Substitutions at the interface between a nanobody and an N-acetyltransferase domain

A tryptophan on a helix, with alanine, leucine and valine nearby, marked the site considered here on an N-acetyltransferase domain-containing protein from the Terrabacteria group. The binder was a nanobody. All structures and outcomes were computed predictions, not measurements.

Target sequence: MSQAPPIRVEVDGSRQHLEDAARIWAEATAVRDRESEIAPLALSREVIRAALDASPRSLLLVALDESECALGFVAAVPRPASGGDAKPVELTHVGVDPAVWGGGVGSTLLRSTADALRAEGFSRAFLEVYEDNERAVGLYERLGWRPTGAVHPHPRSGRALRDFTLEL

Starting nanobody sequence: QVQLQESGGGLVQAGGSLRLSCKASGIIVSDYLMTWYRQAPGKERELVALIDGGGISSTVDSVKGRFTISRDNVQNTVYLEMNNLKPEDTAVYYCNAYGWGSRDSYWGQGTQVTVSS

Predicted complex (target, then binder):
Amino acid sequence: MSQAPPIRVEVDGSRQHLEDAARIWAEATAVRDRESEIAPLALSREVIRAALDASPRSLLLVALDESECALGFVAAVPRPASGGDAKPVELTHVGVDPAVWGGGVGSTLLRSTADALRAEGFSRAFLEVYEDNERAVGLYERLGWRPTGAVHPHPRSGRALRDFTLEL
Amino acid sequence: QVQLQESGGGLVQAGGSLRLSCKASGIIVSDYLMTWYRQAPGKERELVALIDGGGISSTVDSVKGRFTISRDNVQNTVYLEMNNLKPEDTAVYYCNAYGWGSRDSYWGQGTQVTVSS
């Protein structure tokens, strides 16, 4: 029995996988939101690009299979330094291709993201997730992310968004 | 009822400037992904600029450095400041409000921008 197929996670400094990230984001959010239509790909690309352009220290990480097909991505954007966090960073977009959910891609991607953020000197990571997204919440908790206690409604839907944090 | 009303278009010579406005009613602009699109004769409608609820904005490469999107939450209005205009910027410009989670999409009627050489 061979081991699980290798998944490679890399920092995509050239943004060669930005279009793949946009596709994954549009597809994953449609499943999350229970919508039959994906968001427009051009719009998905530009919101991710805007996040990456917010700082020269922003990172795009991609999970790739042996054929260099993108399976997942993270966009990470520094937050302004504040109070007790010298170098905070936010995961503004996290997506895994719905076709490979449950295969360990999400956990591999998030562990490698944490390693890359530590290597860049970030002190603490943050993310927001819908409370009703049980799959994502469960994954983050298993990987050591802890709720901050902050919960706030999404401005349009009223769905509760919960803040999570990870010490790096 | 949601309405987006564009204004500020017109005829301007190359190198000139215009400021487009998109005044919204029936929605709060800071709750939506607000975008500007344009459509030149014979071409597909294309994204120009966006601003999200947190105020993060982006412009596409073809207008980067020349166009700026901004938002005034008190006036419930989104702006597109267009500088150093070129004839290829000639198009009908449309404002759009996009609700990511609901897939709501609202369009204005468009405002014509014509840049003479």
């Amino acid at each position: 029995m061979s081991q699980a197929p290798p998944i490679r996670v890399e920092v995509d400094g050239s943004r060669q996988h930005l279009e793949d990230a946009a596709r994954i984001w549009a597809e994953a959010t449609a499943v999350r939101d229970r919508e039959s239509e994906i968001a427009p790909l051009a719009l998905s690309r530009e919101v991710i690009r805007a996040a990456l352009d917010a700082s020269p220290r922003s990172l795009l990480l991609v999970a790739l299979d042996e054929s260099e097909c993108a399976l997942g991505f993270v966009a990470a954007v520094p937050r302004p330094a504040s109070g007790g966090d010298a170098k905070p960073v936010e995961l503004t977009h996290v997506g895994v291709d719905p076709a490979v959910w449950g295969g360990g891609v999400g956990s591999t991607l998030l562990r490698s993201t944490a390693d890359a953020l530590r290597a860049e000197g970030f002190s603490r990571a943050f993310l927001e997730v819908y409370e009703d997204n049980e799959r994502a919440v469960g994954l983050y908790e298993r990987l050591g992310w802890r709720p901050t206690g902050a919960v706030h409604p999404h401005p349009r839907s009223g769905r509760a968004l919960r803040d999570f944090t990870l010490e790096l | 009822q949601v309405q987006l009303q564009e204004s500020g278009g017109g005829l301007v010579q190359a190198g000139g400037s215009l400021r487009l406005s998109c005044k919204a009613s029936g929605i709060i602009v800071s709750d939506y992904l607000m975008t500007w699109y344009r459509q030149a004769p014979g071409k597909e409608r294309e994204l120009v600029a966006l601003i999200d609820g947190g105020g993060i904005s982006s412009t596409v490469d073809s207008v980067k450095g020349r166009f700026t999107i901004s938002r005034d939450n008190v006036q419930n209005t989104v702006y597109l400041e267009m500088n150093n205009l070129k004839p290829e910027d000639t198009a009908v410009y449309y404002c759009n409000a996009y609700g990511w989670g609901s897939r709501d999409s609202y369009w204005g009627q468009g405002t014509q921008v014509t840049v003479s050489s």

Residues are numbered sequentially along each chain, not by an antibody scheme. In the starting model, Y98 and W100 in the nanobody's third binding loop, CDR3, lay against the nonpolar patch around target W25, A39 and L43. CDR1 touched target L43, V47, P155 and R156, while CDR2 and the framework met the target helix bearing E46 and A50. Every substitution was made in the nanobody, and each variant was compared with the parent sequence, meaning the best design up to that point.

The first variant, G99L in CDR3, scored far above the starting sequence. Glycine had only grazed target R156, whereas leucine rested against H154, P155 and R156. The backbone of nanobody W100 also gained a hydrogen bond to target H154, although nanobody D31 lost its backbone bond to R156. Histidine and proline rings and the stem of arginine all offer surface to a nonpolar side chain, so leucine probably filled space that glycine had left open. G99L was carried forward.

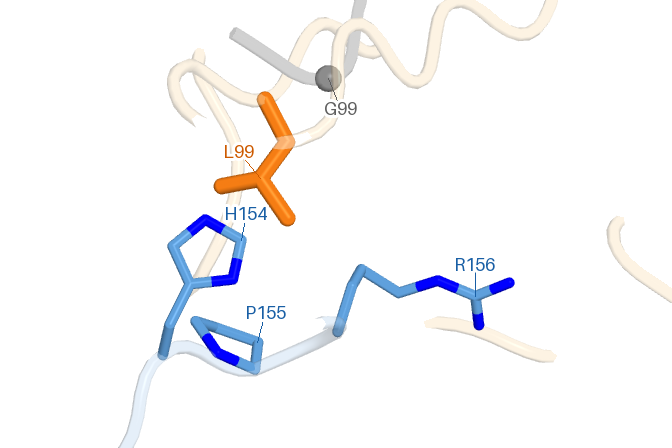
G99L is shown with the old residue in gray, the new side chain in orange, and target H154, P155 and R156 in blue. Here and below, any dashes link polar atoms that lie close in one sampled model; the text counts only contacts that most of the models share.

Two CDR3 substitutions, Y98K and R103K, were together expected to reduce affinity greatly. Tyrosine had covered target A39, P40 and L43, but lysine reached only L43. At position 103, lysine lost the hydrogen bond to the backbone of target E37 and scarcely met E35. A charged chain seemed a poor replacement for a ring on a nonpolar patch, though either substitution could have contributed.

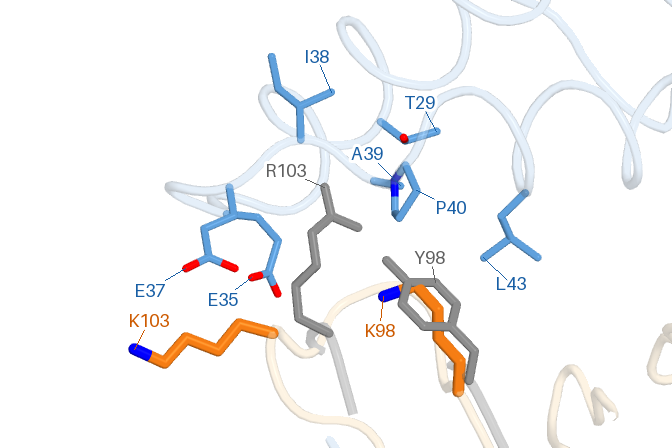
Y98K and R103K appear with target E35, E37, A39, P40 and L43.

With W100Y in CDR3, the design scored below the parent sequence. Tyrosine kept the contacts with target W25 and A39 and formed a hydrogen bond to S44, but the backbone hydrogen bond to target H154 disappeared. In this background, the new polar contact apparently did not make up for the smaller ring and the lost bond.

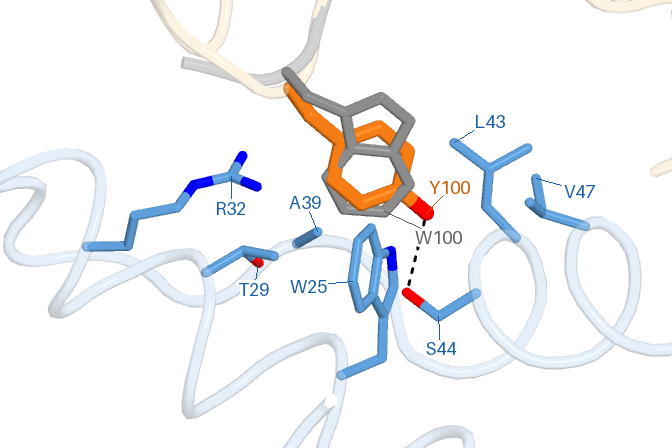
W100Y is drawn among target W25, A39, L43 and S44.

Y98M, also in CDR3, was expected to reduce affinity. Methionine retained target L43 but gave up A39 and P40, and nanobody W100 lost touch with target S44. This isolated substitution suggested that nonpolar character alone was insufficient at position 98, and that the breadth of the ring mattered.

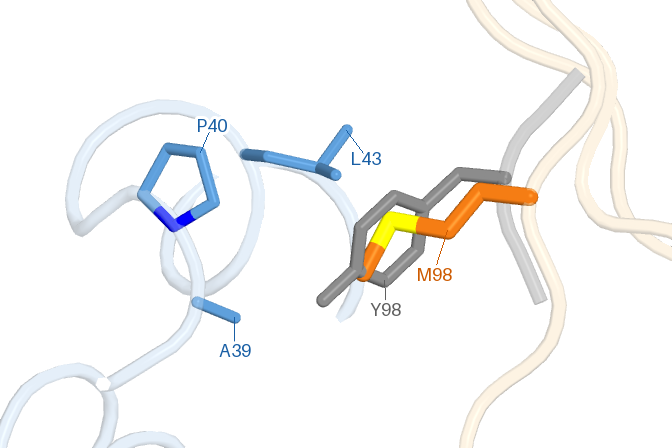
Y98M is shown beside target A39, P40 and L43.

The CDR3 pair W100F and D104E scored far below the parent sequence. Phenylalanine lay against target A39, L43 and V47, having lost W25, S44 and the backbone hydrogen bond to H154. Glutamate preserved the salt bridge that aspartate had made with target R156. The contacts therefore pointed toward position 100 as the likelier cause, without proving it.

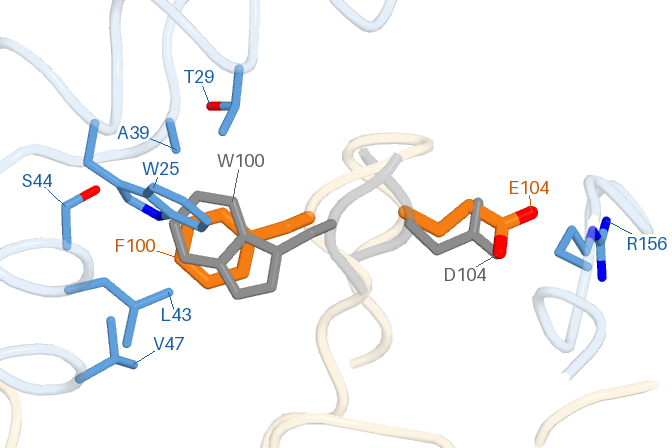
W100F and D104E appear with target W25, A39, L43, V47 and R156.

Combining T35D in CDR1 with L99K in CDR3 was expected to reduce affinity sharply. The variant could not be placed reliably on the target, so its contacts were unknown. In the parent sequence, T35 had sat at the edge of target L43, and L99 against H154, P155 and R156. An acid beside leucine and a positive charge beside arginine were both plausible liabilities.

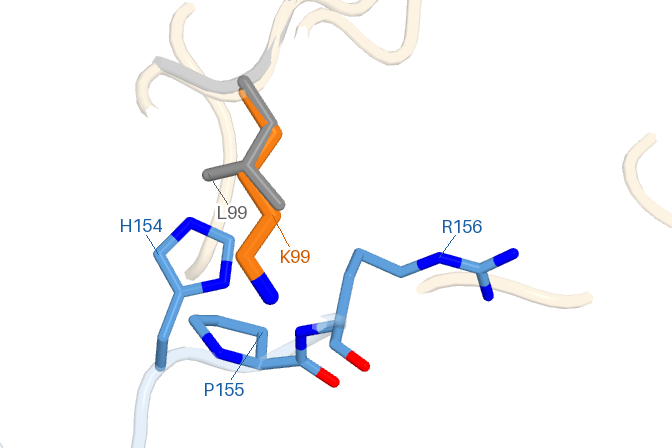
L99K is shown near target H154, P155 and R156, with the variant laid onto the pose of the parent sequence.

A variant carrying D31Q in CDR1 and Y98L in CDR3 scored far below the parent sequence. D31 had touched target P155, and Y98 had spanned target A39, P40 and L43. No dependable arrangement emerged for the new complex. Loss of the ring fitted the earlier results at position 98, but the effect of glutamine could not be separated from it.

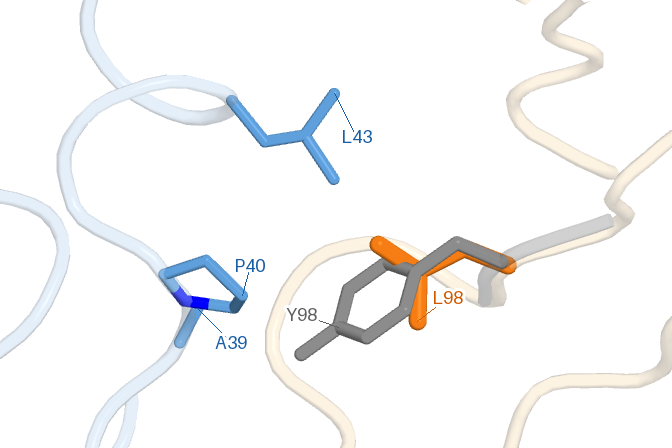
Y98L is drawn with target A39, P40 and L43.

L33I in CDR1 and Y98W in CDR3 together scored far below the parent sequence. Isoleucine kept target V47 but lost L43, while tryptophan kept target P40 and L43 but lost A39. Nanobody W100 also exchanged target A39 and its bond to H154 for contacts with V47 and H93. The bulkier ring at position 98 may have displaced its neighbor in the loop.

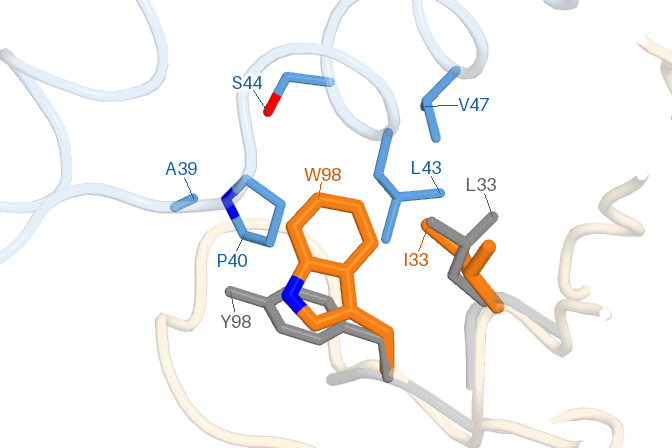
L33I and Y98W appear with target A39, P40, L43 and V47.

A large reduction in affinity was expected from D31R in CDR1 with I56P in CDR2. The original residues had touched target P155 and target A50 and A54, respectively, and the variant's placement was too uncertain to interpret. Arginine may have been repelled by target R156, or proline may have distorted the CDR2 backbone.

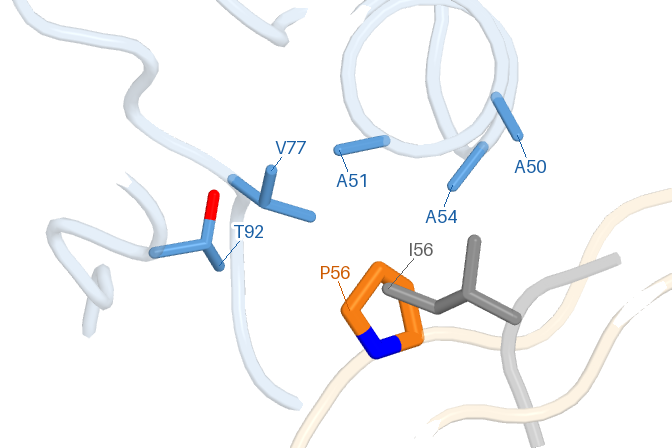
I56P is shown with target A50, A51, A54, V77 and T92.

G54R and I56W, both in CDR2, were expected to enhance affinity. Glycine had made no lasting contact, whereas arginine formed a salt bridge with target E90. Tryptophan retained isoleucine's contacts with target A50 and A54 and extended to A51, V77 and T92. Alanines leave a helix face open to a broad ring, so both added burial and charge pairing may have helped. The two substitutions entered the parent sequence together.

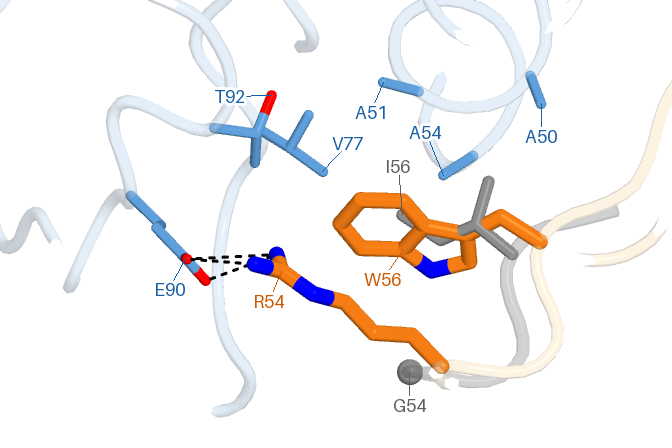
G54R and I56W are drawn with target A50, A51, A54, V77, E90 and T92.

Introducing L99W and D104W into CDR3 gave a variant that scored far below this new parent sequence. The model settled on no trustworthy binding geometry. Tryptophan may have been too large for leucine's place against target H154, P155 and R156, and replacing aspartate removed the charge that had paired with R156.

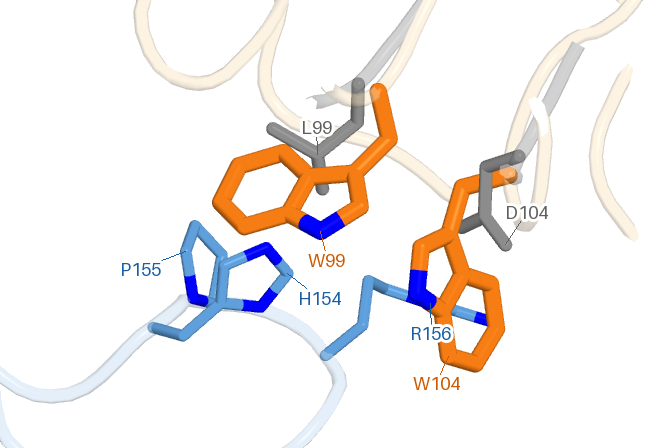
L99W and D104W appear near target H154, P155 and R156, with the variant superimposed on the pose of the parent sequence.

L50R in CDR2 with L99I in CDR3 was expected to reduce affinity substantially. Here too, the new contacts could not be established. L50 had lain against target E46 and V47, where a long, charged arginine might have been hard to accommodate despite the nearby acid. Isoleucine, which branches closer to the backbone than leucine, might also have fitted less well against target H154 and P155.

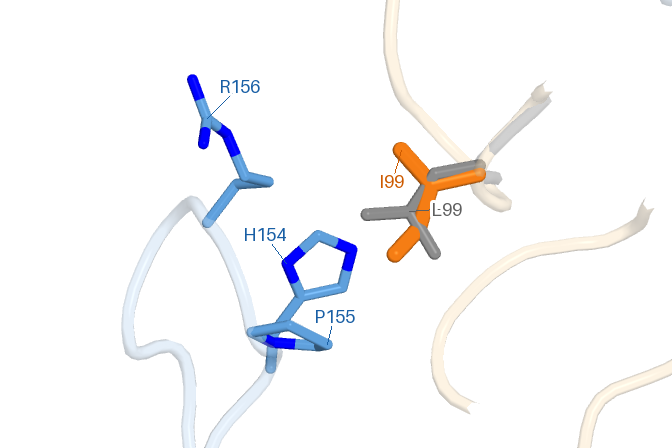
L99I is shown by target H154, P155 and R156, with the variant overlaid on the pose of the parent sequence.

The variant with S57V in CDR2 and D104I in CDR3 scored about level with the parent sequence and was not retained. Position 57 only brushed target A50 with either side chain. Isoleucine at 104 stayed against target R156 without the salt bridge, which suggested that this charge pair contributed little on balance.

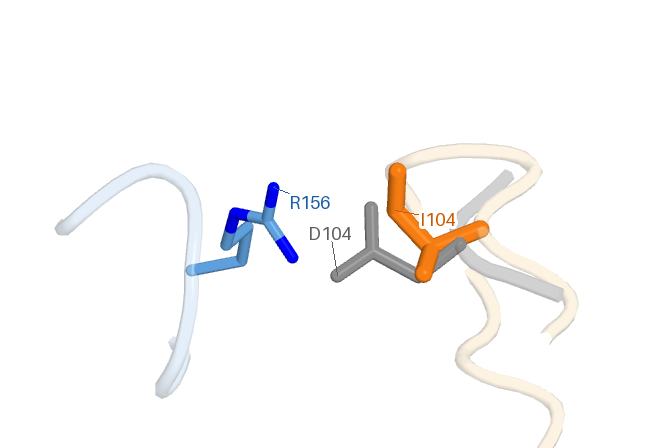
D104I is drawn beside target R156.

L99V and R103Y in CDR3 left the expected affinity essentially unchanged, and the parent sequence stood. Valine kept target R156 but no longer reached H154 or P155. Tyrosine traded arginine's contact with target E35 and its hydrogen bond to the E37 backbone for a position along E37, I38 and A39. A gain at one position may have offset a loss at the other, or both may have been nearly neutral.

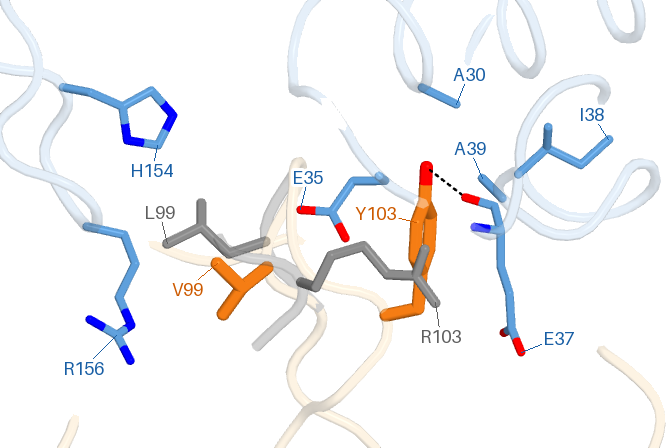
L99V and R103Y appear with target E35, E37, I38, A39, H154 and R156.

Together, L33I in CDR1 and W100Y in CDR3 scored above the parent sequence, and both were carried forward. Isoleucine again kept target V47 and released L43, while nanobody L50 gained target L43 and nanobody Y98 gained target P40. Tyrosine at 100 lost tryptophan's contact with target V47 and its hydrogen bond to T29, but still lay against W25, T29, A39 and L43. It also bonded to target S44, this time keeping the backbone hydrogen bond to H154.

Each substitution had appeared earlier in a lower-scoring variant, W100Y alone and L33I with Y98W. They may have complemented each other, or the intervening CDR2 substitutions may have altered how the nanobody sat. The comparisons could not distinguish these explanations.

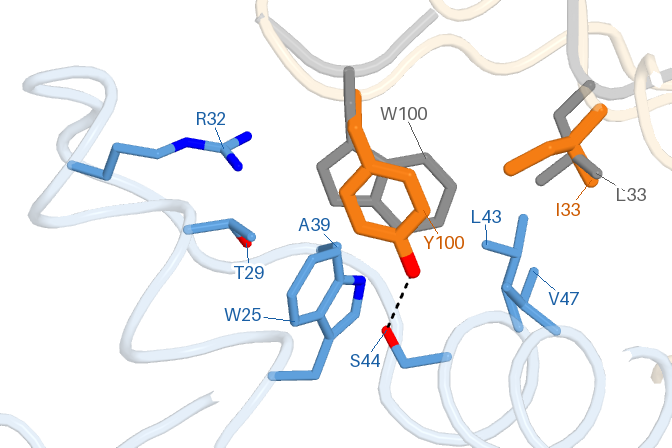
L33I and W100Y are shown among target W25, T29, A39, L43, S44 and V47.

Y98F with R103W, both in CDR3, scored about the same as the parent sequence and was not adopted. Phenylalanine held target A39 and L43 but lost P40. Tryptophan gave up a salt bridge with target E35, spread over T29, A30, D33, E35, I38 and A39, and formed a hydrogen bond to D33. Nanobody L99 meanwhile lost target P155. Broader contact at one position thus brought no net predicted benefit.

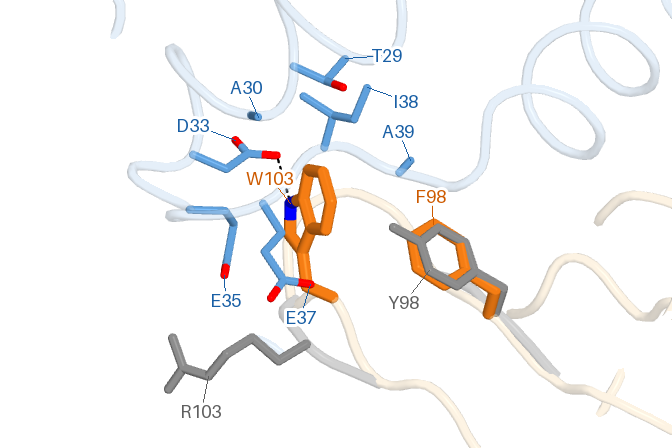
Y98F and R103W are drawn with target T29, A30, D33, E35, I38 and A39.

No appreciable change in affinity was expected from S102N in CDR3, and serine was kept. Both side chains rested against target R156, and a new hydrogen bond from nanobody Y106 to that arginine made no evident difference. The position appeared to accept either small polar residue.

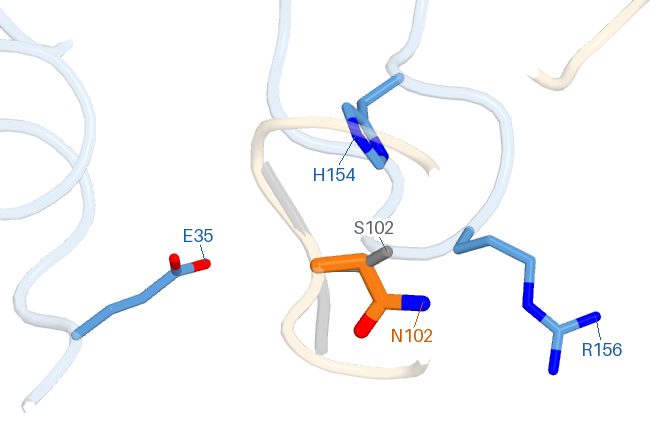
S102N appears with target E35, H154 and R156.

The CDR3 substitutions Y100R and Y106W scored below the parent sequence. Arginine kept target W25, T29 and the backbone bond to H154, but lost A39, L43 and the hydrogen bond to S44. Nanobody Y98 also lost target P40, and nanobody G101 its backbone bond to target D33. Position 106 remained at the fringe of target R156, so removal of the ring at 100 was the more plausible cause.

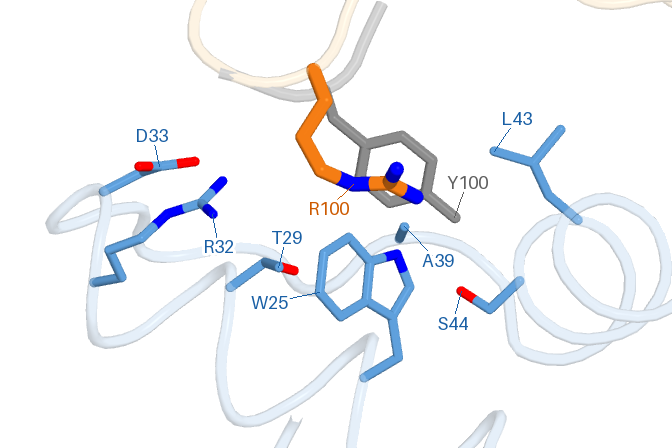
Y100R is shown among target W25, T29, D33, A39, L43 and S44.

The best design overall carried L33I, G54R, I56W, G99L and W100Y. It scored far above the starting nanobody, and its interface was predicted with confidence.

Final nanobody sequence: QVQLQESGGGLVQAGGSLRLSCKASGIIVSDYIMTWYRQAPGKERELVALIDGRGWSSTVDSVKGRFTISRDNVQNTVYLEMNNLKPEDTAVYYCNAYLYGSRDSYWGQGTQVTVSS

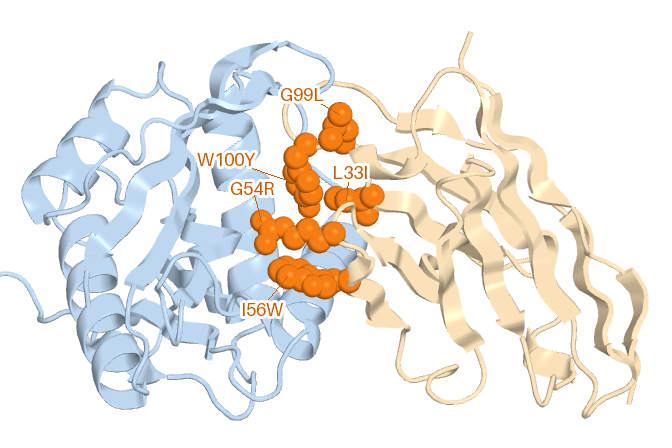
The whole final complex is shown with the target in pale blue, the nanobody in pale orange, and the side chains that differ from the start as orange spheres.

The predictions favored a binder with a nonpolar and aromatic center in CDR3. Position 98 suited tyrosine against target A39, P40 and L43, with phenylalanine tolerated in one pairing. Leucine at 99, against target H154, P155 and R156, gave the only gain traceable to a single substitution. Position 100 suited tryptophan or tyrosine beside target W25, preferably with its backbone bonded to target H154, and tyrosine was favored only alongside I33 and the altered CDR2. In that loop, the favored pair was tryptophan at 56 over the target's alanine-rich helix and arginine at 54 opposite target E90.

Nanobody positions 57, 102, 103 and 104 accepted some substitutions with little net effect. The predictions disfavored nonaromatic residues at 98 and, with the uncertainty of paired substitutions, tryptophan at 98 or 99, isoleucine at 99, phenylalanine at 100, proline at 56, arginine at 31, and new charges at 35, 50, 99 or 100.